Side-chain replacements in an antibody Fv modelled against a PTS EIIB domain

The target is the PTS EIIB type-3 domain-containing protein of Microbacterium sp., represented by this sequence: MRILVICGAGASSTFVAQRLRSAAAASGVHVEVAAGTEDTLAGITEPVDIVLVGPHLESEFQRIRTVASAHESIAVLLPPDAFEDRDGSRILQLATAARAASVTE

The starting Fv, numbered sequentially along each of its VH and VL chains, is: VH: EVQLVQSGAEVKKPGASVKVSCEASGYTLSMKTANWVRQATGQGPEWMGWMNLKKGSAGYAQKFQGRVTLTGDTSISTAYMELSSLRSEDTAVYYCARREPIDTGGIQKFRRLWGRGTLVTVSS VL: DIVMTQSPSILSASVGDRVTITCRASQTINILLAWYQQKPAEAPKLLIYKASDLKSGVPSRFSGSGSGTEFTLTISSLQPDDFGIYYCQQQFTYRLNFGQGTKVEIK

The two are predicted to dock like this:
Amino acid sequence: MRILVICGAGASSTFVAQRLRSAAAASGVHVEVAAGTEDTLAGITEPVDIVLVGPHLESEFQRIRTVASAHESIAVLLPPDAFEDRDGSRILQLATAARAASVTE
Amino acid sequence: EVQLVQSGAEVKKPGASVKVSCEASGYTLSMKTANWVRQATGQGPEWMGWMNLKKGSAGYAQKFQGRVTLTGDTSISTAYMELSSLRSEDTAVYYCARREPIDTGGIQKFRRLWGRGTLVTVSS
Amino acid sequence: DIVMTQSPSILSASVGDRVTITCRASQTINILLAWYQQKPAEAPKLLIYKASDLKSGVPSRFSGSGSGTEFTLTISSLQPDDFGIYYCQQQFTYRLNFGQGTKVEIK
Repeated sequence: MRILVICGAGASSTFVAQRLRSAAAASGVHVEVAAGTEDTLAGITEPVDIVLVGPHLESEFQRIRTVASAHESIAVLLPPDAFEDRDGSRILQLATAARAASVTE
Repeated sequence: EVQLVQSGAEVKKPGASVKVSCEASGYTLSMKTANWVRQATGQGPEWMGWMNLKKGSAGYAQKFQGRVTLTGDTSISTAYMELSSLRSEDTAVYYCARREPIDTGGIQKFRRLWGRGTLVTVSS
Repeated sequence: DIVMTQSPSILSASVGDRVTITCRASQTINILLAWYQQKPAEAPKLLIYKASDLKSGVPSRFSGSGSGTEFTLTISSLQPDDFGIYYCQQQFTYRLNFGQGTKVEIK
């Protein structure tokens, strides 16, 4: 599973990405996680399954979701308490649940 | 709703190339991504690659790297798959596929759409 | 790529039999597995998605179960129309990785 994390200035995105990698390793889930910005999403050259969007980007979320949909990517707005997830397990569950919820017949 | 219309069956000699088209028909909707899958007789379907038509970028399955080229033309909502240096083992039905977005509020849902397939026969 | 392994490769059965086909993924894929049916000279058609959800119009004798790495397709009472080849396909990533197939044929 390929995941792009967008939290604005990148530093927060890197933090979330590291927690996701740790949670995935603990769960036996293979993930490739990149941290980036909205420009990273606009410039995607490889497929991305999930785009995790930091809670402070809520006002931009619909535009980000539209761009993500053009790449067959699922955009998920992280809840305001996302950074309280120390081991990344809740964020990983949000990503996998969003992937499952996006599938229909 | 998008429908995927593929080009007709083709017969090729070994060493030739084939180019299969996949058009989003019945709409002016720009097709932004496409996947390609083939199925040889008596075998399971194989994923060949993915393409972003707007960016012109593509990702390929390792088996096809170097022989397959995915291209597209967004002005006519058409994706193309070109396979070069054809062998008899490349005789297969070639399918295009896309996940069509369905906006229901909340989490974005996607419906998988398939073309009807294009038979490519490679005979010596 | 996620390797999908089906068993058995060939299954001989009679009309009315209960048929079970298994699919194993090389990594966890949550519930994100599809089952396809292919009849001779036809394209594969979707039967089940997300491990257990029937596509509309699919008869209720088809059912799916499983999560993680192990999945099953069950036909509760095999009908003449059900002979053919069955494929699993992982829905976890953008890659469309299929199993090698299970042929269900007349005993």

All structures and outcomes here are computed, so every change in binding is predicted rather than measured.

Design 1 makes the framework replacement VL Y49N, which is expected to reduce affinity greatly. The tyrosine lies against target T104 and E105, at the C-terminus, whereas the shorter asparagine reaches only E105. VL S56 also loses its hydrogen bonding to target E105, and VH R99 its bond to the backbone of target E72. The broad ring probably provides a shelf that holds the end of the target chain in place. The starting Fv remains the incumbent, the best design so far and the one on which the next replacement is made.

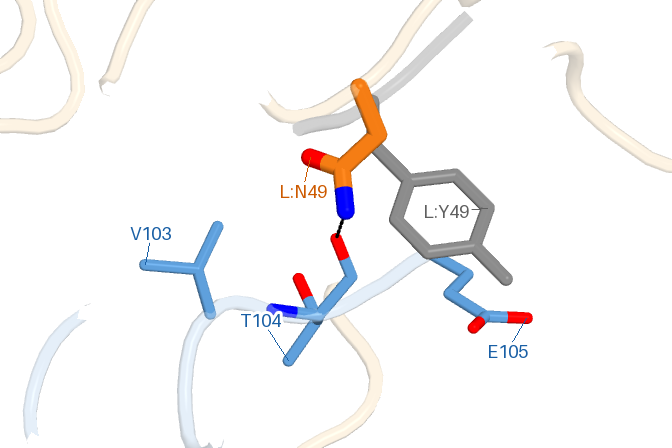
VL Y49N beside target V103, T104 and E105, with the old side chain in gray, the new one in orange and target residues in blue. Only one of the repeated predictions is pictured each time, with dashes for its possible hydrogen bonds; some don't hold up in repeat predictions, and the text doesn't count them.

Design 2 introduces VH R112N in CDR-H3, and predicted affinity is essentially unchanged. The arginine only grazes target E105, and the asparagine has no lasting contact with the target. VH Q108 gains contacts with target R65, S73 and I74, without a net benefit. Although arginine and glutamate carry opposite charges, so marginal an encounter seems to contribute little. The incumbent is retained.

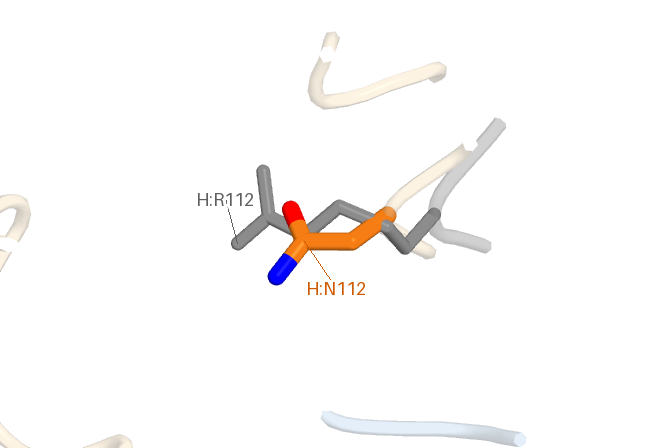
VH R112N, with no target residue near enough to be drawn.

In design 3, the CDR-H3 replacement VH P101F is favored by the calculation. The proline makes no persistent contact, but the phenylalanine reaches S69 on a target helix. The VH T33 backbone gains a hydrogen bond to target E72, and VH Q108 engages target R65 and the backbone of S73, while VH N52 loses its bond to target H71. The ring plausibly covers surface that was unused, and removing proline may also let the loop settle differently. This design becomes the incumbent.

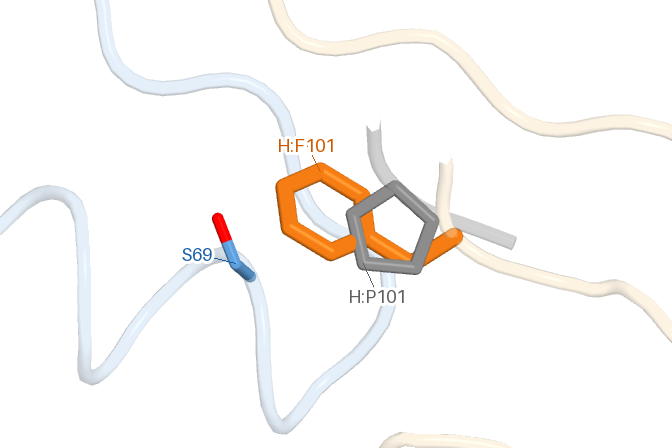
VH P101F and target S69.

Design 4 tests VL L32A in CDR-L1 and is expected to reduce affinity. The leucine rests against target R99, A100 and V103, of which alanine retains only A100. Among other shifts, the backbone hydrogen bonding of VH F110 moves from target S102 to V103. Alanine, valine and the aliphatic stem of arginine together offer a nonpolar patch, and a methyl group is probably too small to cover it. Leucine stays.

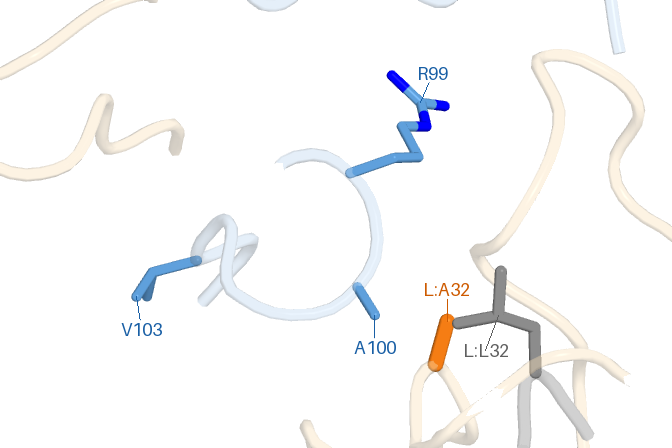
VL L32A with target R99, A100 and V103.

The calculation disfavors design 5, VH D103A. The aspartate in CDR-H3 forms a salt bridge with target R65, and the alanine makes no stable contact. Since no other contacts change, the simplest inference is that the charge pair is useful. The incumbent keeps its aspartate.

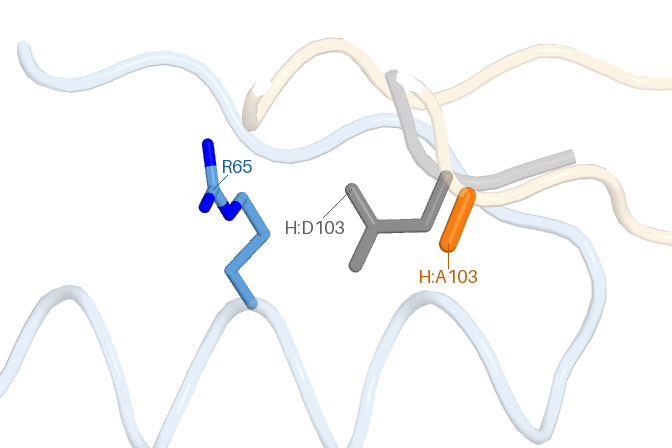
VH D103A and target R65.

Design 6, VL L32W, is expected to reduce affinity. Tryptophan touches the same target residues as leucine, namely R99, A100 and V103. Elsewhere, VH F110 loses contact with target E72 and I74, while VH F101 gains contact with E72. The large indole may be accommodated only by shifting the target against CDR-H3. Together with the alanine result, this suggests that the site calls for a side chain of intermediate size, and leucine is kept.

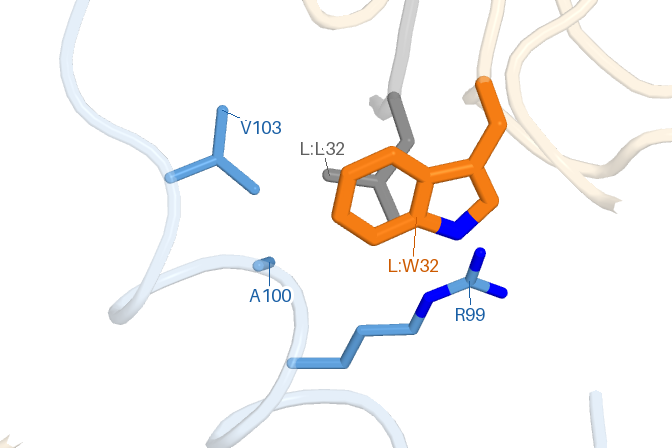
VL L32W with target R99, A100 and V103.

Design 7 carries VL Q91W in CDR-L3 and is disfavored by the calculation. The backbone hydrogen bond from this position to target R99 survives, and the tryptophan adds contact with target V103. However, VH F110 comes away from target E72 and I74, VH F101 moves onto the stretch from E72 to I74, and VH T33 loses its backbone bond to E72. The added bulk may disturb the neighboring CDR-H3 by more than the new contact repays. The incumbent is unchanged.

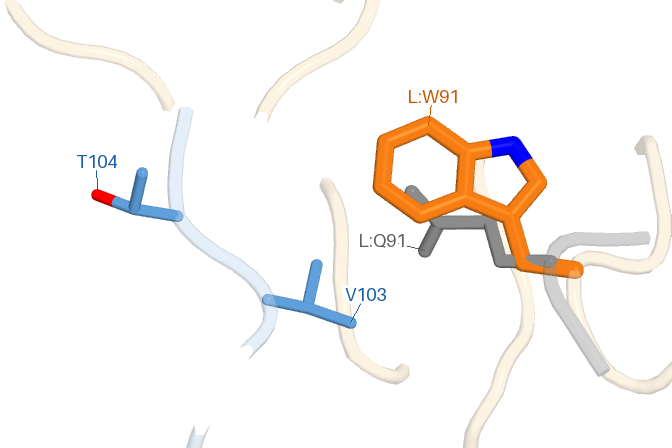
VL Q91W near target V103 and T104.

For design 8, VL K50Y in CDR-L2, the calculation predicts a large reduction in affinity. Both lysine and tyrosine touch target A100 and V103 and form hydrogen bonds to their backbones, so the local contacts do not explain the result. Farther away, VH T33 and VH R99 lose some of their interaction with target E72, and VL S56 loses its backbone bond to target E105. One possibility is that a flexible, positively charged side chain suits the exposed carbonyls at the end of a helix better than a rigid, neutral ring does. Lysine is retained.

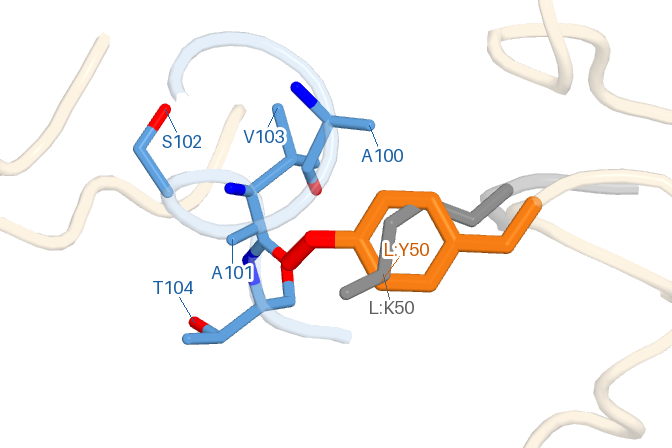
VL K50Y beside the target segment from A100 to T104.

Design 9 introduces VL L32K and is strongly disfavored by the calculation. The model cannot place this Fv on the target with confidence, so the lysine's contacts are unknown. It would put a positive charge where leucine covers target A100 and V103, close to the like charge of target R99, which could account for the result. The outcomes at this position are all consistent with a preference for a medium-sized nonpolar residue, and the incumbent keeps leucine.

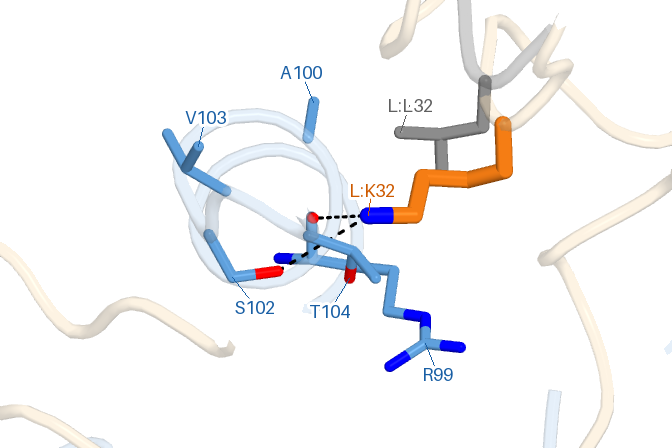
VL L32K with target R99, A100, S102, V103 and T104.

Reduced affinity is expected for design 10, VH F110Y. In the incumbent, this CDR-H3 phenylalanine lies against target E72 and I74 and pairs its backbone with that of target S102. Tyrosine preserves the I74 and S102 interactions and adds hydrogen bonds to target R99 and the T104 backbone. It loses contact with E72, however, and VH Q108 loses its bond to the backbone of target S73. Satisfying the hydroxyl may draw the ring out of its preferred position, a reminder that new hydrogen bonds need not yield a net gain. Phenylalanine stays.

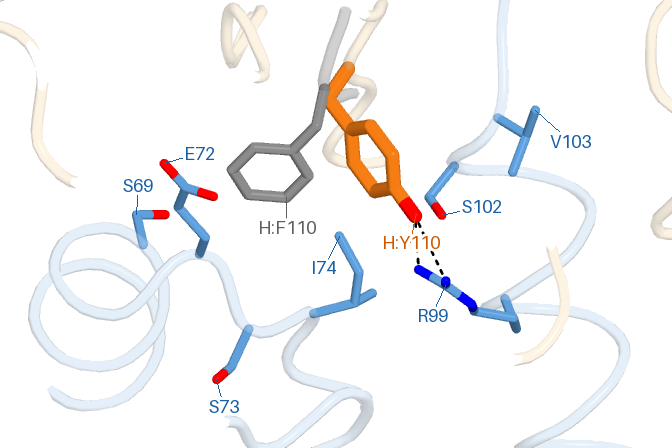
VH F110Y among target S69, E72, S73, I74, R99, S102 and V103.

With VL Q91K, design 11 is expected to reduce affinity greatly. The backbone bond to target R99 persists, and the lysine side chain finds no partner on the target. VH F110 gains hydrogen bonding to target T104, while VH R99 loses its bond to the backbone of target E72. These shifts hardly explain so large an effect, but an unpaired positive charge near target V103 and R99 could be costly. The incumbent keeps glutamine, which has neither the charge of lysine nor the bulk of tryptophan.

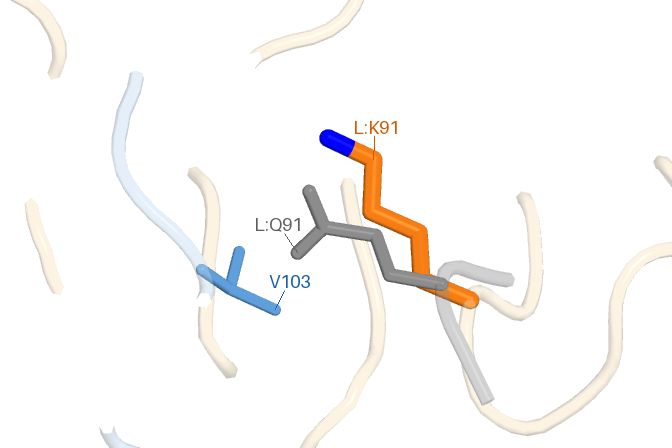
VL Q91K and target V103.

Design 12, VH I102N in CDR-H3, is disfavored by the calculation. The isoleucine only brushes target T104, and the asparagine has no sustained contact, so direct interactions explain little. VH D103 gains contact with target S69 and VH F101 with target E72, while VH T33 and VH R99 each lose part of their interaction with E72. The branched, nonpolar side chain may help to shape the loop. It is retained.

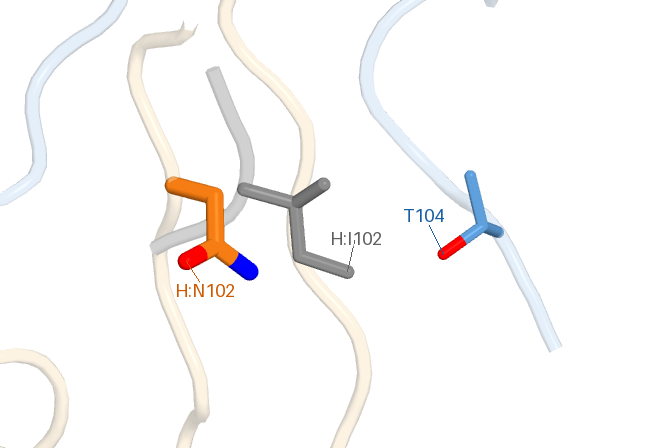
VH I102N and target T104.

Design 13 places VH K32P in CDR-H1 and is expected to enhance affinity. The lysine forms a hydrogen bond to the backbone of target A70, and its own backbone bonds to target E72. Proline gives up these bonds and sits against E72 instead. The adjacent VH M31 now also touches E72, and VH Q108 gains a bond to the backbone of target R65. Because proline restricts backbone motion, it may hold the loop in a shape that fits this surface. The design becomes the incumbent, carrying VH P101F forward with it.

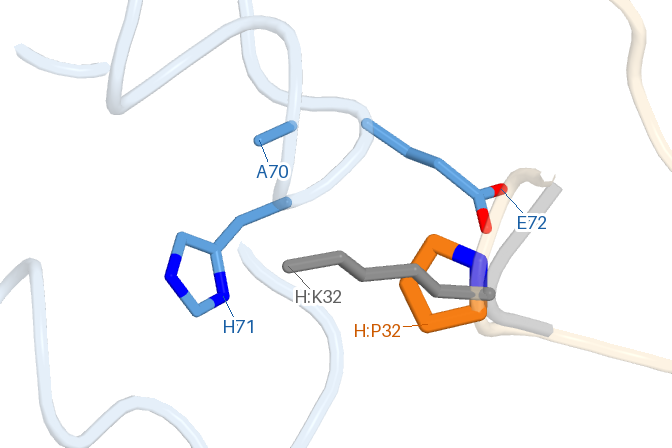
VH K32P with target A70, H71 and E72.

The calculation favors design 14, VL F92L in CDR-L3. The phenylalanine touches target M1 and V29. Leucine keeps M1, gives up V29 and makes a backbone hydrogen bond to target R99. In addition, VL L32 gains contact with target R99, VL T93 with target M1, and VH K109 with the backbone of target A101. Some contacts are lost, including the bonds from VH S57 and VH Q108 to the target backbone at T45 and R65, respectively. A smaller side chain that is still nonpolar may let the VL loops seat more closely. This design is the new incumbent.

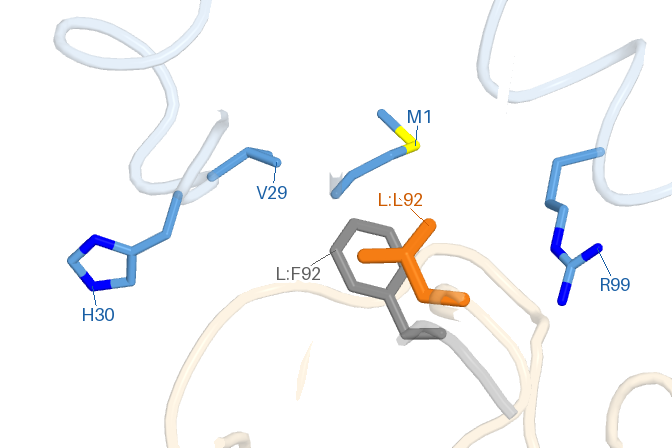
VL F92L among target M1, V29, H30 and R99.

Design 15 makes the replacement VH M31N in CDR-H1, with no appreciable change in predicted affinity. Methionine touches target S69 and E72, and asparagine keeps only E72. VH F110 gains backbone pairing with target T104, while VL Q27 loses contact with target H30. Either the methionine's contact with S69 matters little or these shifts offset its loss. The incumbent stands.

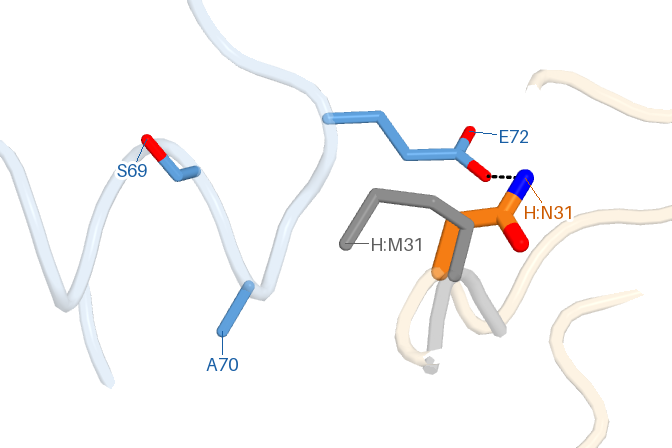
VH M31N with target S69, A70 and E72.

The best design overall is design 14, which combines VH P101F, VH K32P and VL F92L. It is strongly favored over the starting Fv by the calculation, and its interface is modelled with confidence. Its sequence is: VH: EVQLVQSGAEVKKPGASVKVSCEASGYTLSMPTANWVRQATGQGPEWMGWMNLKKGSAGYAQKFQGRVTLTGDTSISTAYMELSSLRSEDTAVYYCARREFIDTGGIQKFRRLWGRGTLVTVSS VL: DIVMTQSPSILSASVGDRVTITCRASQTINILLAWYQQKPAEAPKLLIYKASDLKSGVPSRFSGSGSGTEFTLTISSLQPDDFGIYYCQQQLTYRLNFGQGTKVEIK

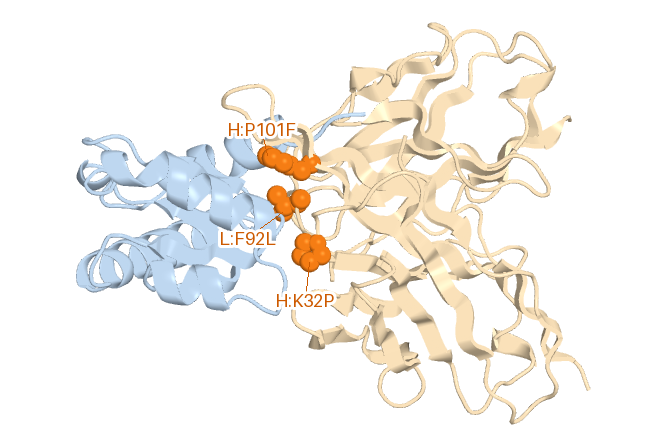
The final complex, with the target in pale blue, the Fv in pale orange and the side chains that differ from the start as orange spheres.

Along the target surface from R65 to I74, the predictions favor an aspartate at VH 103 to pair with R65, a phenylalanine at VH 101 against S69, a proline at VH 32 against E72, and phenylalanine over tyrosine at VH 110, against E72 and I74. Isoleucine is preferred to asparagine at VH 102, perhaps for loop support. VH T33 and VH R99 supply hydrogen bonding and a salt bridge to target E72 in the final model, although neither is tested by replacement.

Toward the target's C-terminus, from R99 to E105, the predictions favor a medium-sized nonpolar leucine at VL 32, a neutral glutamine at VL 91, a lysine at VL 50 to meet the backbone, and a tyrosine at VL 49 to support the end of the chain. Beside target M1, they prefer leucine to phenylalanine at VL 92. VH 31 and VH 112 both tolerate asparagine. The changes to avoid, according to the calculation, are a positive charge or a bulky ring at VL 32 or VL 91, a tyrosine at VL 50, and shortening the side chains at VL 32, VL 49 or VH 103.